The starting design was a nanobody set against a death-on-curing family toxin from a type II toxin-antitoxin system of Atopobiaceae. The target sequence may be just one domain of that protein.

Target: MGINQKAIELRQEELEAFLIEQAAALTVFIAKDHAFSDGNKRTAQQIPSTMFSRWLKGFDDIKCSDNEMYDEIQGIAKGEVSQVEFATWLKQKIVFK

Starting nanobody: QVQLVETGGGLVQPGGSLRLSCAASGFTFSIYSMGWARQVPGKGLEWVSYIGVGGSAGYQDSVKGRFTISRDNAKSTVYLQMNSLKPEDTAVYYCATLFFDPLLGDFEFSWGQGTQVTVSS

This is the structural model for those sequences.
């Protein structure tokens, strides 16, 4: 292939939306998996920060406490937090350098 | 193993249209955002369009109003309808996604083999 797999940094606002939607979809899917466990919740917690740190230009942090993130993931697993609600929440918590 | 297979490229005159398809397999397609990128001759890879899990779409400024991305989750397929093609759209077009590998705890771009679009005038 000859394509640099890390090369997609074209336009921040459109990449931001792409990454937030992707992070929310994967987080929800893993948090609600049929064989749900604490391991799945821990994996789900890693997805947004892992994705954003790798591909979101200018990303600094997701400004929430460990308890806050845990509560969101629990809400997802219980069906109390929708994917759209979680995506909106992530967008509000992102801090750029 | 993630597989992405692009089809629908070809030679077209300026002002013409093409529809690209990307058949996906090896992952749960419906929970992944999908995108199109292109390798323009003599230039690097550039992003063209994306479509989110919920169907929201984004476009590079140079293709807005001419290109339309869509997806069919039942067929695990993403499409790029390209209208009003220009010589500067000549490129190899790649379908892509950010695949999450739970064993690595990390993301990796997955790409197809590409399909050539040539707009000749």
């Amino acid at each position: 292939m000859g394509i640099n797999q890390k090369a997609i940094e074209l336009r921040q606002e459109e990449l931001e939306a792409f990454l937030i939607e992707q992070a929310a979809a994967l987080t929800v899917f893993i948090a609600k998996d049929h064989a749900f466990s604490d391991g799945n919740k821990r994996t789900a917690q890693q997805i947004p920060s892992t994705m954003f740190s790798r591909w979101l230009k200018g990303f600094d942090d997701i400004k929430c406490s460990d308890n806050e993130m845990y509560d969101e993931i629990q809400g997802i697993a219980k069906g109390e937090v929708s994917q759209v609600e979680f995506a909106t929440w992530l967008k509000q918590k992102i801090v750029f350098k | 193993q993630v597989q992405l297979v692009e089809t629908g490229g070809g030679l077209v005159q300026p002002g013409g249209s093409l529809r690209l398809s990307c058949a996906a397999s090896g992952f749960t397609f419906s929970i992944y955002s999908m995108g199109w990128a292109r390798q323009v001759p003599g230039k690097g890879l550039e992003w063209v369009s994306y479509i989110g899990v919920g169907g929201s779409a984004g476009y590079q400024d140079s293709v807005k109003g001419r290109f339309t991305i869509s997806r069919d989750n039942a067929k695990s397929t993403v499409y790029l309808q390209m209208n009003s093609l220009k010589p500067e759209d000549t490129a190899v077009y790649y379908c892509a996604t950010l695949f999450f590998d739970p064993l690595l705890g990390d993301f990796e771009f997955s790409w197809g083999q590409g399909t050539q679009v040539t707009v000749s005038s």

Numbering runs sequentially along each chain, with no antibody scheme applied. All structures and binding outcomes here were computed, and none rests on a measured affinity.

The nanobody lay across a largely helical surface. In CDR1, I31, Y32 and S33 met target F18, Q22, L26 and F29, while CDR2 reached target E14, F18, E21 and A25. CDR3 residues L98, F100, F107 and F109 covered a mostly hydrophobic patch including target L26, I47, M51 and W55, and D106 formed a salt bridge with target R54. The framework touched the target's N-terminal stretch.

## Trial 1

Mutating I to L at position 31 and F to L at positions 107 and 109 gave a poorer predicted binder. I31 had rested on target F29, F107 on target L26, T50, M51 and W55, and F109 on target I8 and W55. The variant could not be placed reliably, and the three effects could not be separated.

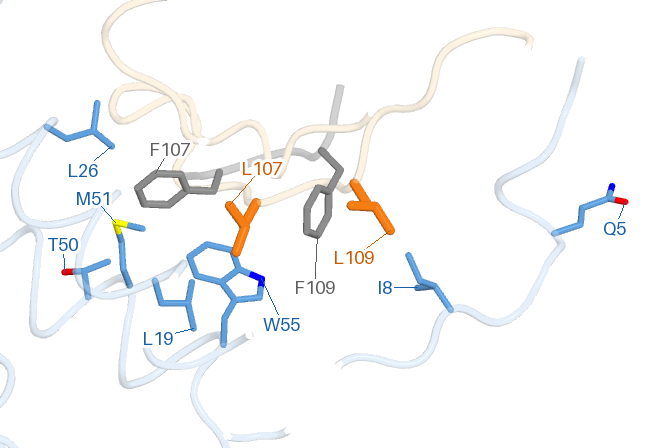
F to L at 107 and 109 near target I8, L26, M51 and W55, with old side chains gray, new ones orange and target residues blue. In every panel, a dashed line is a polar contact in that particular model; the discussion ignores those that don't recur across predictions.

## Trial 2

With D to S at position 106, predicted affinity rose. S106 only grazed target R54, but binder E108 took over the salt bridge, which may have made the aspartate dispensable. F107 traded its packing against target W55 for a backbone hydrogen bond to it, and F100 lost touch with target I47. This became the current lead.

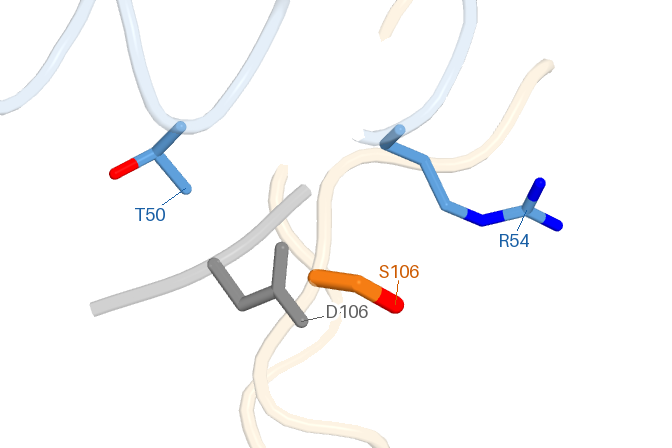
D to S at 106, beside target T50 and R54.

## Trial 3

S to D at position 33 and T to V at position 97 had a strongly negative predicted effect. S33 had sat against target Q22, hydrogen-bonding through its backbone, while T97 had brushed target F18 and Q22. No dependable pose emerged. A new charge near target E21 may have been unfavorable, but neither mutation was isolated.

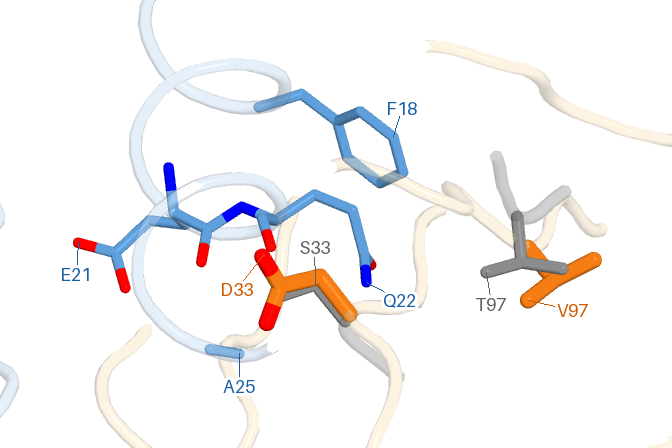
S to D at 33 and T to V at 97, laid onto the earlier pose near target F18, E21 and Q22.

## Trial 4

Predicted affinity fell sharply with G to V at position 35, E to T at position 108 and F to I at position 109. G35 had skimmed target F18, E108 had paired with target R54, and F109 had contacted target L15, F18 and W55. The variant's placement was uncertain. Added bulk, lost charge or the missing ring could each have contributed.

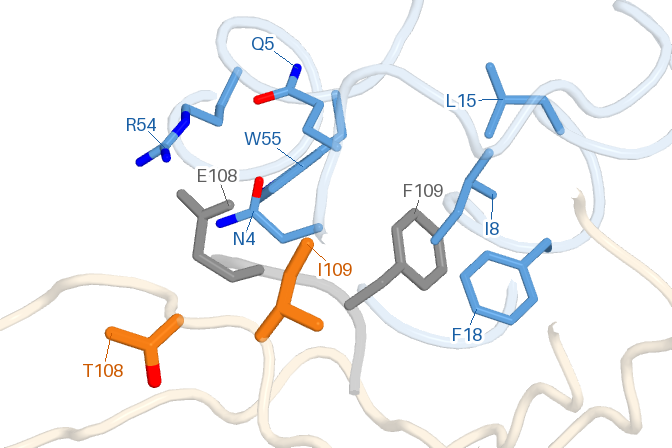
F to I at 109 and E to T at 108, near target L15, F18, R54 and W55.

## Trial 5

F to L at position 109, on its own, made a much poorer predicted binder. The ring had lain against target L15, F18 and W55, and without it no reliable complex was found. Leucine is also hydrophobic, so the ring's size or flat face probably mattered.

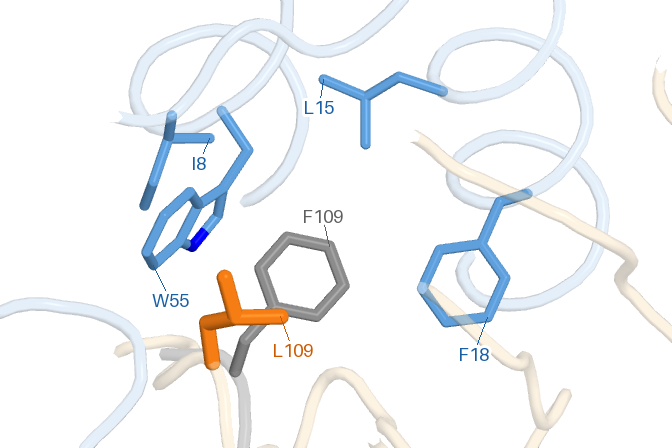
F to L at 109, among target I8, L15, F18 and W55.

## Trial 6

The predicted effect of F to L at position 107 was negative. F107 had touched target L26, T50 and M51, with a backbone hydrogen bond to target W55. The variant's pose was unresolved, possibly because a shorter, branched side chain filled that site less well.

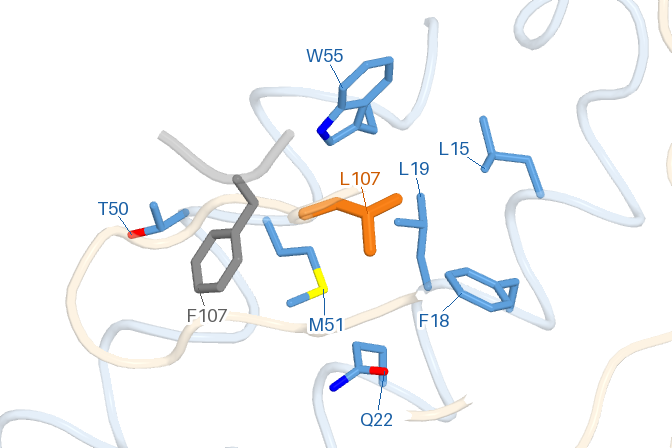
F to L at 107, laid onto the earlier pose near target T50, M51 and W55.

## Trial 7

T to I at position 97 lowered predicted affinity steeply. The threonine had made only glancing contact with target F18 and Q22, and the variant had no trustworthy pose. Such light contacts did not explain the loss, though the base of CDR3 may need a small or polar residue.

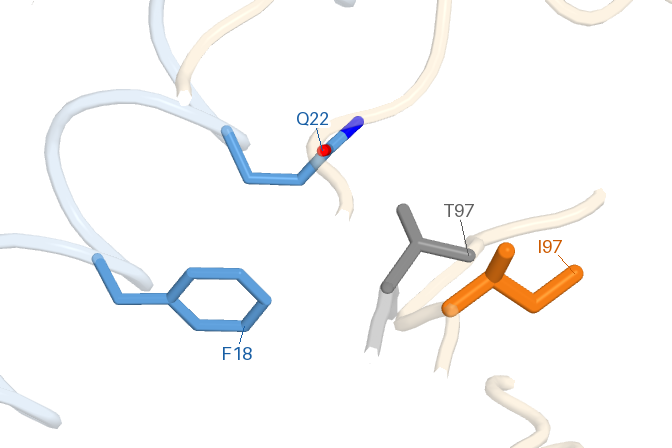
T to I at 97, beside target F18 and Q22.

## Trial 8

Combining Y to N at position 32 with F to E at position 107 produced a far poorer predicted binder. Both rings had leaned on target L26, and F107 also on target T50 and M51. No convincing arrangement remained. Polar replacements plausibly suited this greasy surface badly, though their shares of the loss were unknown.

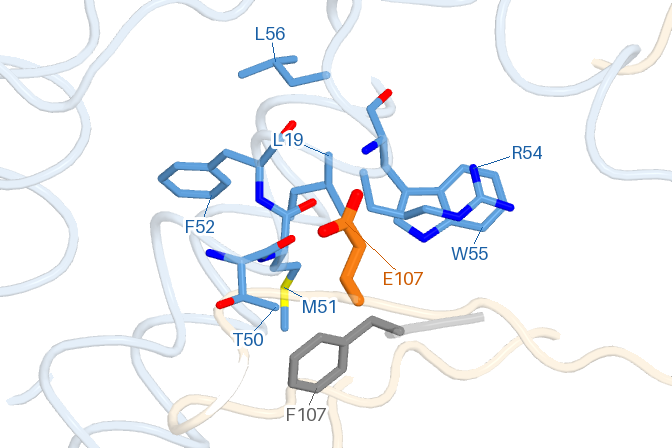
F to E at 107, laid onto the earlier pose near target T50, M51 and W55.

## Trial 9

For Y to V at position 32, Y to M at position 50 and S to H at position 106, the predicted effect was strongly negative. Y32 had contacted target L26, Y50 had met target A17 and E21, and S106 had grazed target R54. The variant could not be positioned with confidence, and no single cause stood out.

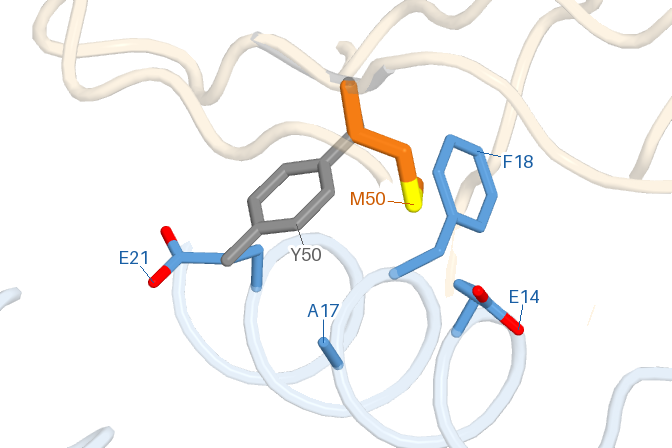
Y to M at 50, laid onto the earlier pose near target A17, F18 and E21.

## Trial 10

I to W at position 31, together with G to Y at position 58, gave a better predicted binder. W31 touched target L26 and F29 as the isoleucine had, perhaps covering them more fully. Neither residue at 58 held a consistent target contact. Elsewhere, V53 gained target F29 and F107 gained target I47, while W47, Y50 and F109 lost target E14, A17 and L15, respectively. Neither mutation could take sole credit, and both entered the current lead.

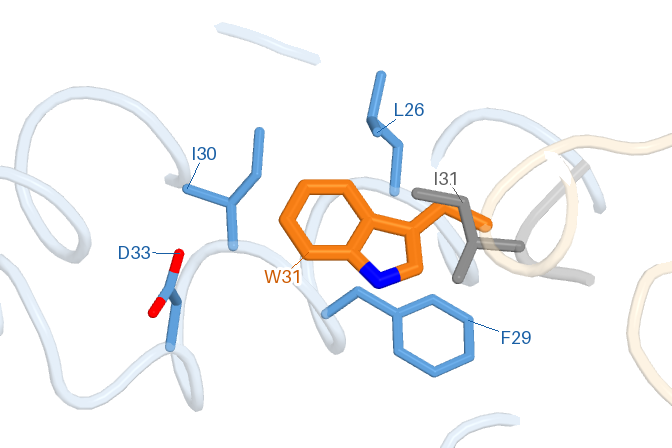
I to W at 31, beside target L26, F29 and I30.

## Trial 11

Predicted affinity fell with W to I at position 31 and S to A at position 33. I31 kept target L26 and F29 and added a backbone hydrogen bond to target Q22. A33 retained the serine's contact with target F18 and its backbone bond to Q22, but lacked the side-chain hydrogen bond. V53 also lost target F29, and L45 its backbone bond with target E9. Either mutation could have been responsible.

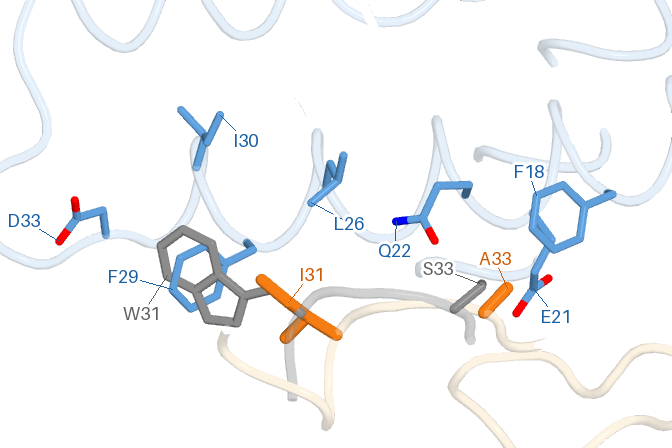
W to I at 31 and S to A at 33, near target F18, Q22, L26 and F29.

## Trial 12

Y to M at position 32, Y to I at position 58 and F to L at position 107 sent predicted affinity far down. Y32 and F107 had shared target L26, with F107 also reaching target I47, T50 and M51, while Y58 had no regular partner. The pose became unreliable. This agreed with trial 6, although the other mutations may have added to the loss.

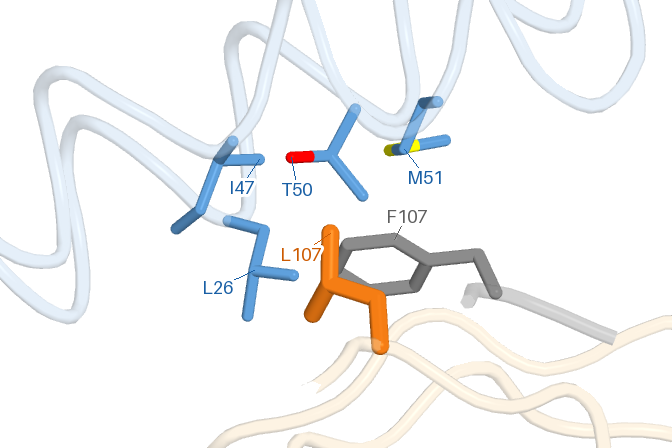
F to L at 107, among target L26, I47, T50 and M51.

## Trial 13

T to I at position 28, S to A at position 33 and M to H at position 34 yielded a much better predicted binder. Positions 28 and 34 had no lasting target contact before or after. A33 again kept target F18 and the backbone bond to target Q22, without the hydroxyl's bond.

The nanobody settled differently. W47 gained hydrogen bonds to the backbone of target K6 and E9 and contact with target A7, while L45, Y94 and L98 lost target E9, I3 and F18, respectively. A reshaped CDR1 may have prompted the move, but no mutation was isolated. All three were carried into the current lead.

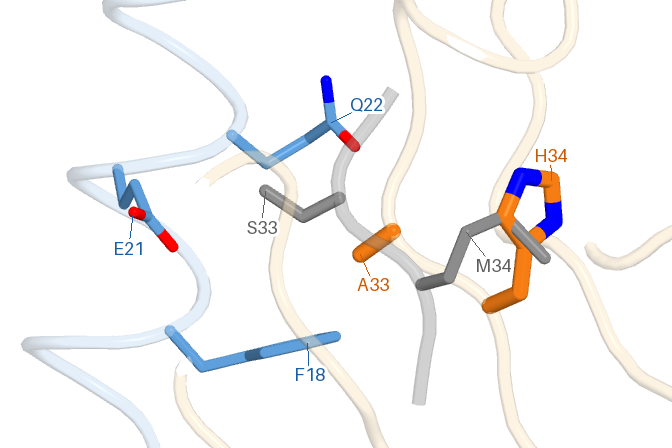
S to A at 33 and M to H at 34, near target F18, E21 and Q22.

## Trial 14

The predicted effect of F to W at position 107 was strongly negative. W107 kept target L26, I47, T50, M51 and W55 and added hydrogen bonds to target T50 and R54. However, the binder moved. L45 and W47 found new contacts, but W31 lost target Q22, L26 and F29. The larger ring may have gained locally at the cost of seating CDR1.

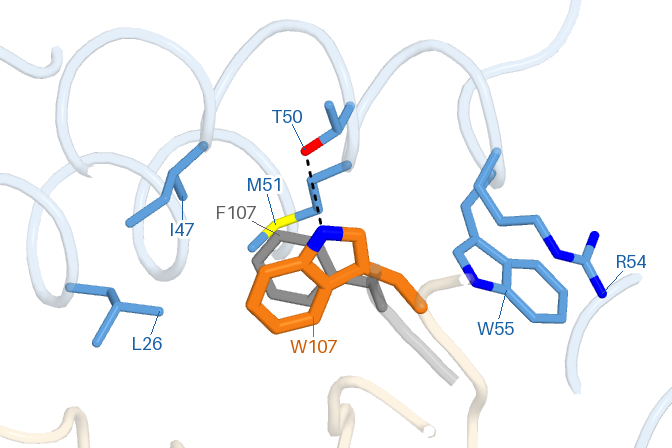
F to W at 107, among target L26, I47, T50, M51, R54 and W55.

## Trial 15

L to H at position 98 left a far poorer predicted binder. The leucine had nestled against target M51 and W55, and the variant had no credible pose. A polar imidazole was probably a poor match for these nonpolar neighbors.

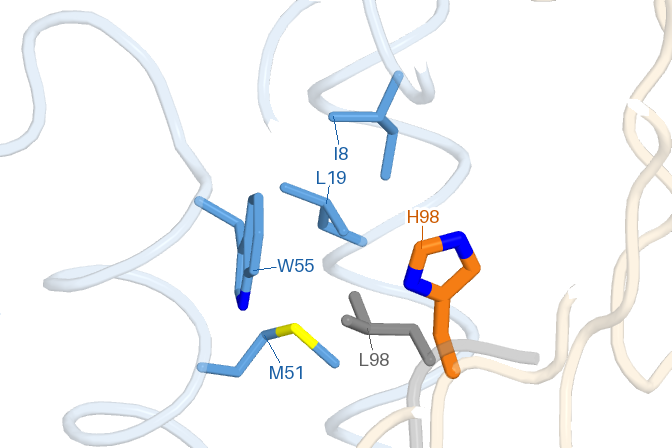
L to H at 98, laid onto the earlier pose near target M51 and W55.

## Trial 16

After F to A at position 107, predicted affinity fell heavily. Alanine touched only target W55, giving up target L26, I47, T50 and M51. The binder was displaced, and W47 lost target K6, A7 and E9. The ring thus seemed to help position even distant parts of the interface.

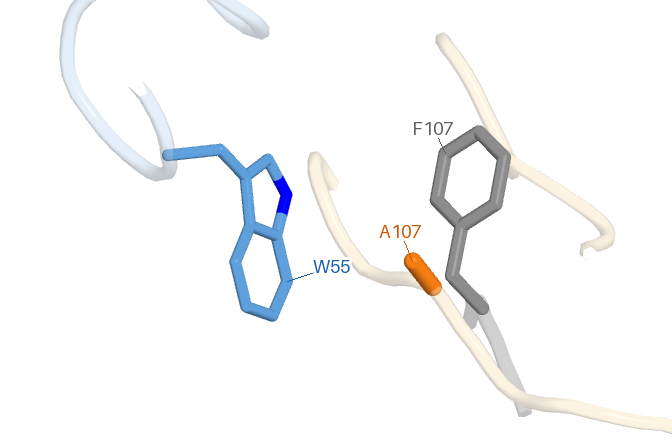
F to A at 107 beside target W55, with the old binder laid onto the new pose.

## Trial 17

F to L at position 109, now applied to the current lead, had a large negative predicted effect. Here the ring had contacted target N4, A7, I8 and W55, and the variant could not be placed securely. Together with trial 5, this suggested that the ring mattered in both arrangements.

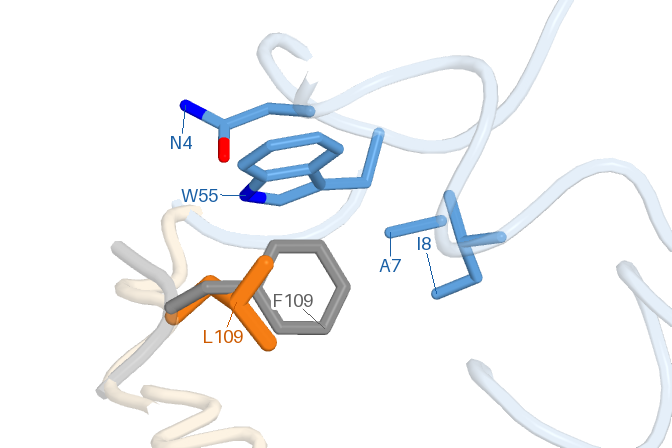
F to L at 109, laid onto the earlier pose near target N4, A7, I8 and W55.

## The final design

The best design came from trial 13, a far better predicted binder than the start, with a confidently modelled interface. It carried I28, W31, A33, H34, Y58 and S106.

Final nanobody: QVQLVETGGGLVQPGGSLRLSCAASGFIFSWYAHGWARQVPGKGLEWVSYIGVGGSAYYQDSVKGRFTISRDNAKSTVYLQMNSLKPEDTAVYYCATLFFDPLLGSFEFSWGQGTQVTVSS

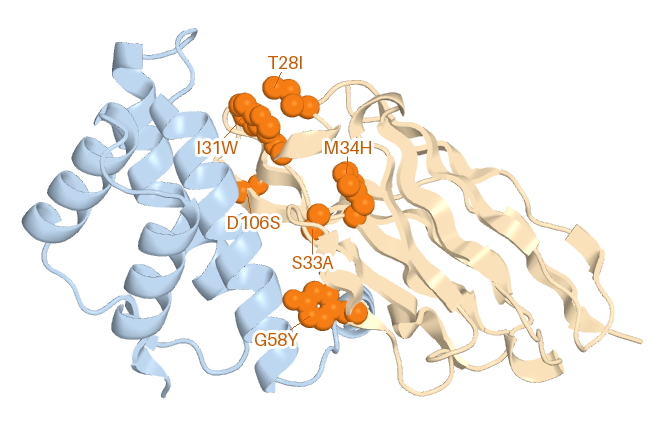
The whole final complex, with the target pale blue, the binder pale orange and side chains that differ from the start as orange spheres.

## What this target wants

The predictions favored a hydrophobic, closely fitted CDR3. Position 107 did best with phenylalanine against target L26, I47, T50 and M51, since both smaller and larger replacements fared worse. Phenylalanine at 109 and leucine at 98 were favored beside target W55. F100, never varied, covered target L26, T43 and I47. At the polar edge, E108 paired with target R54, and serine was preferred to aspartate at 106.

Evidence elsewhere was less direct, because those mutations came in groups. The best design set aromatic W31 and Y32 against target L26, with W31 also on F29, and small A33 against target F18 and Q22. Y58 ended up touching target L10, E14 and F18, while framework W47 and D61 held the target's K6 to R11 stretch.

The predictions argued against isoleucine at 97, histidine at 98, and trading the phenylalanines at 107 and 109 for aliphatic residues. They also disfavored extra bulk at 107, where new local hydrogen bonds came with the loss of CDR1 contacts.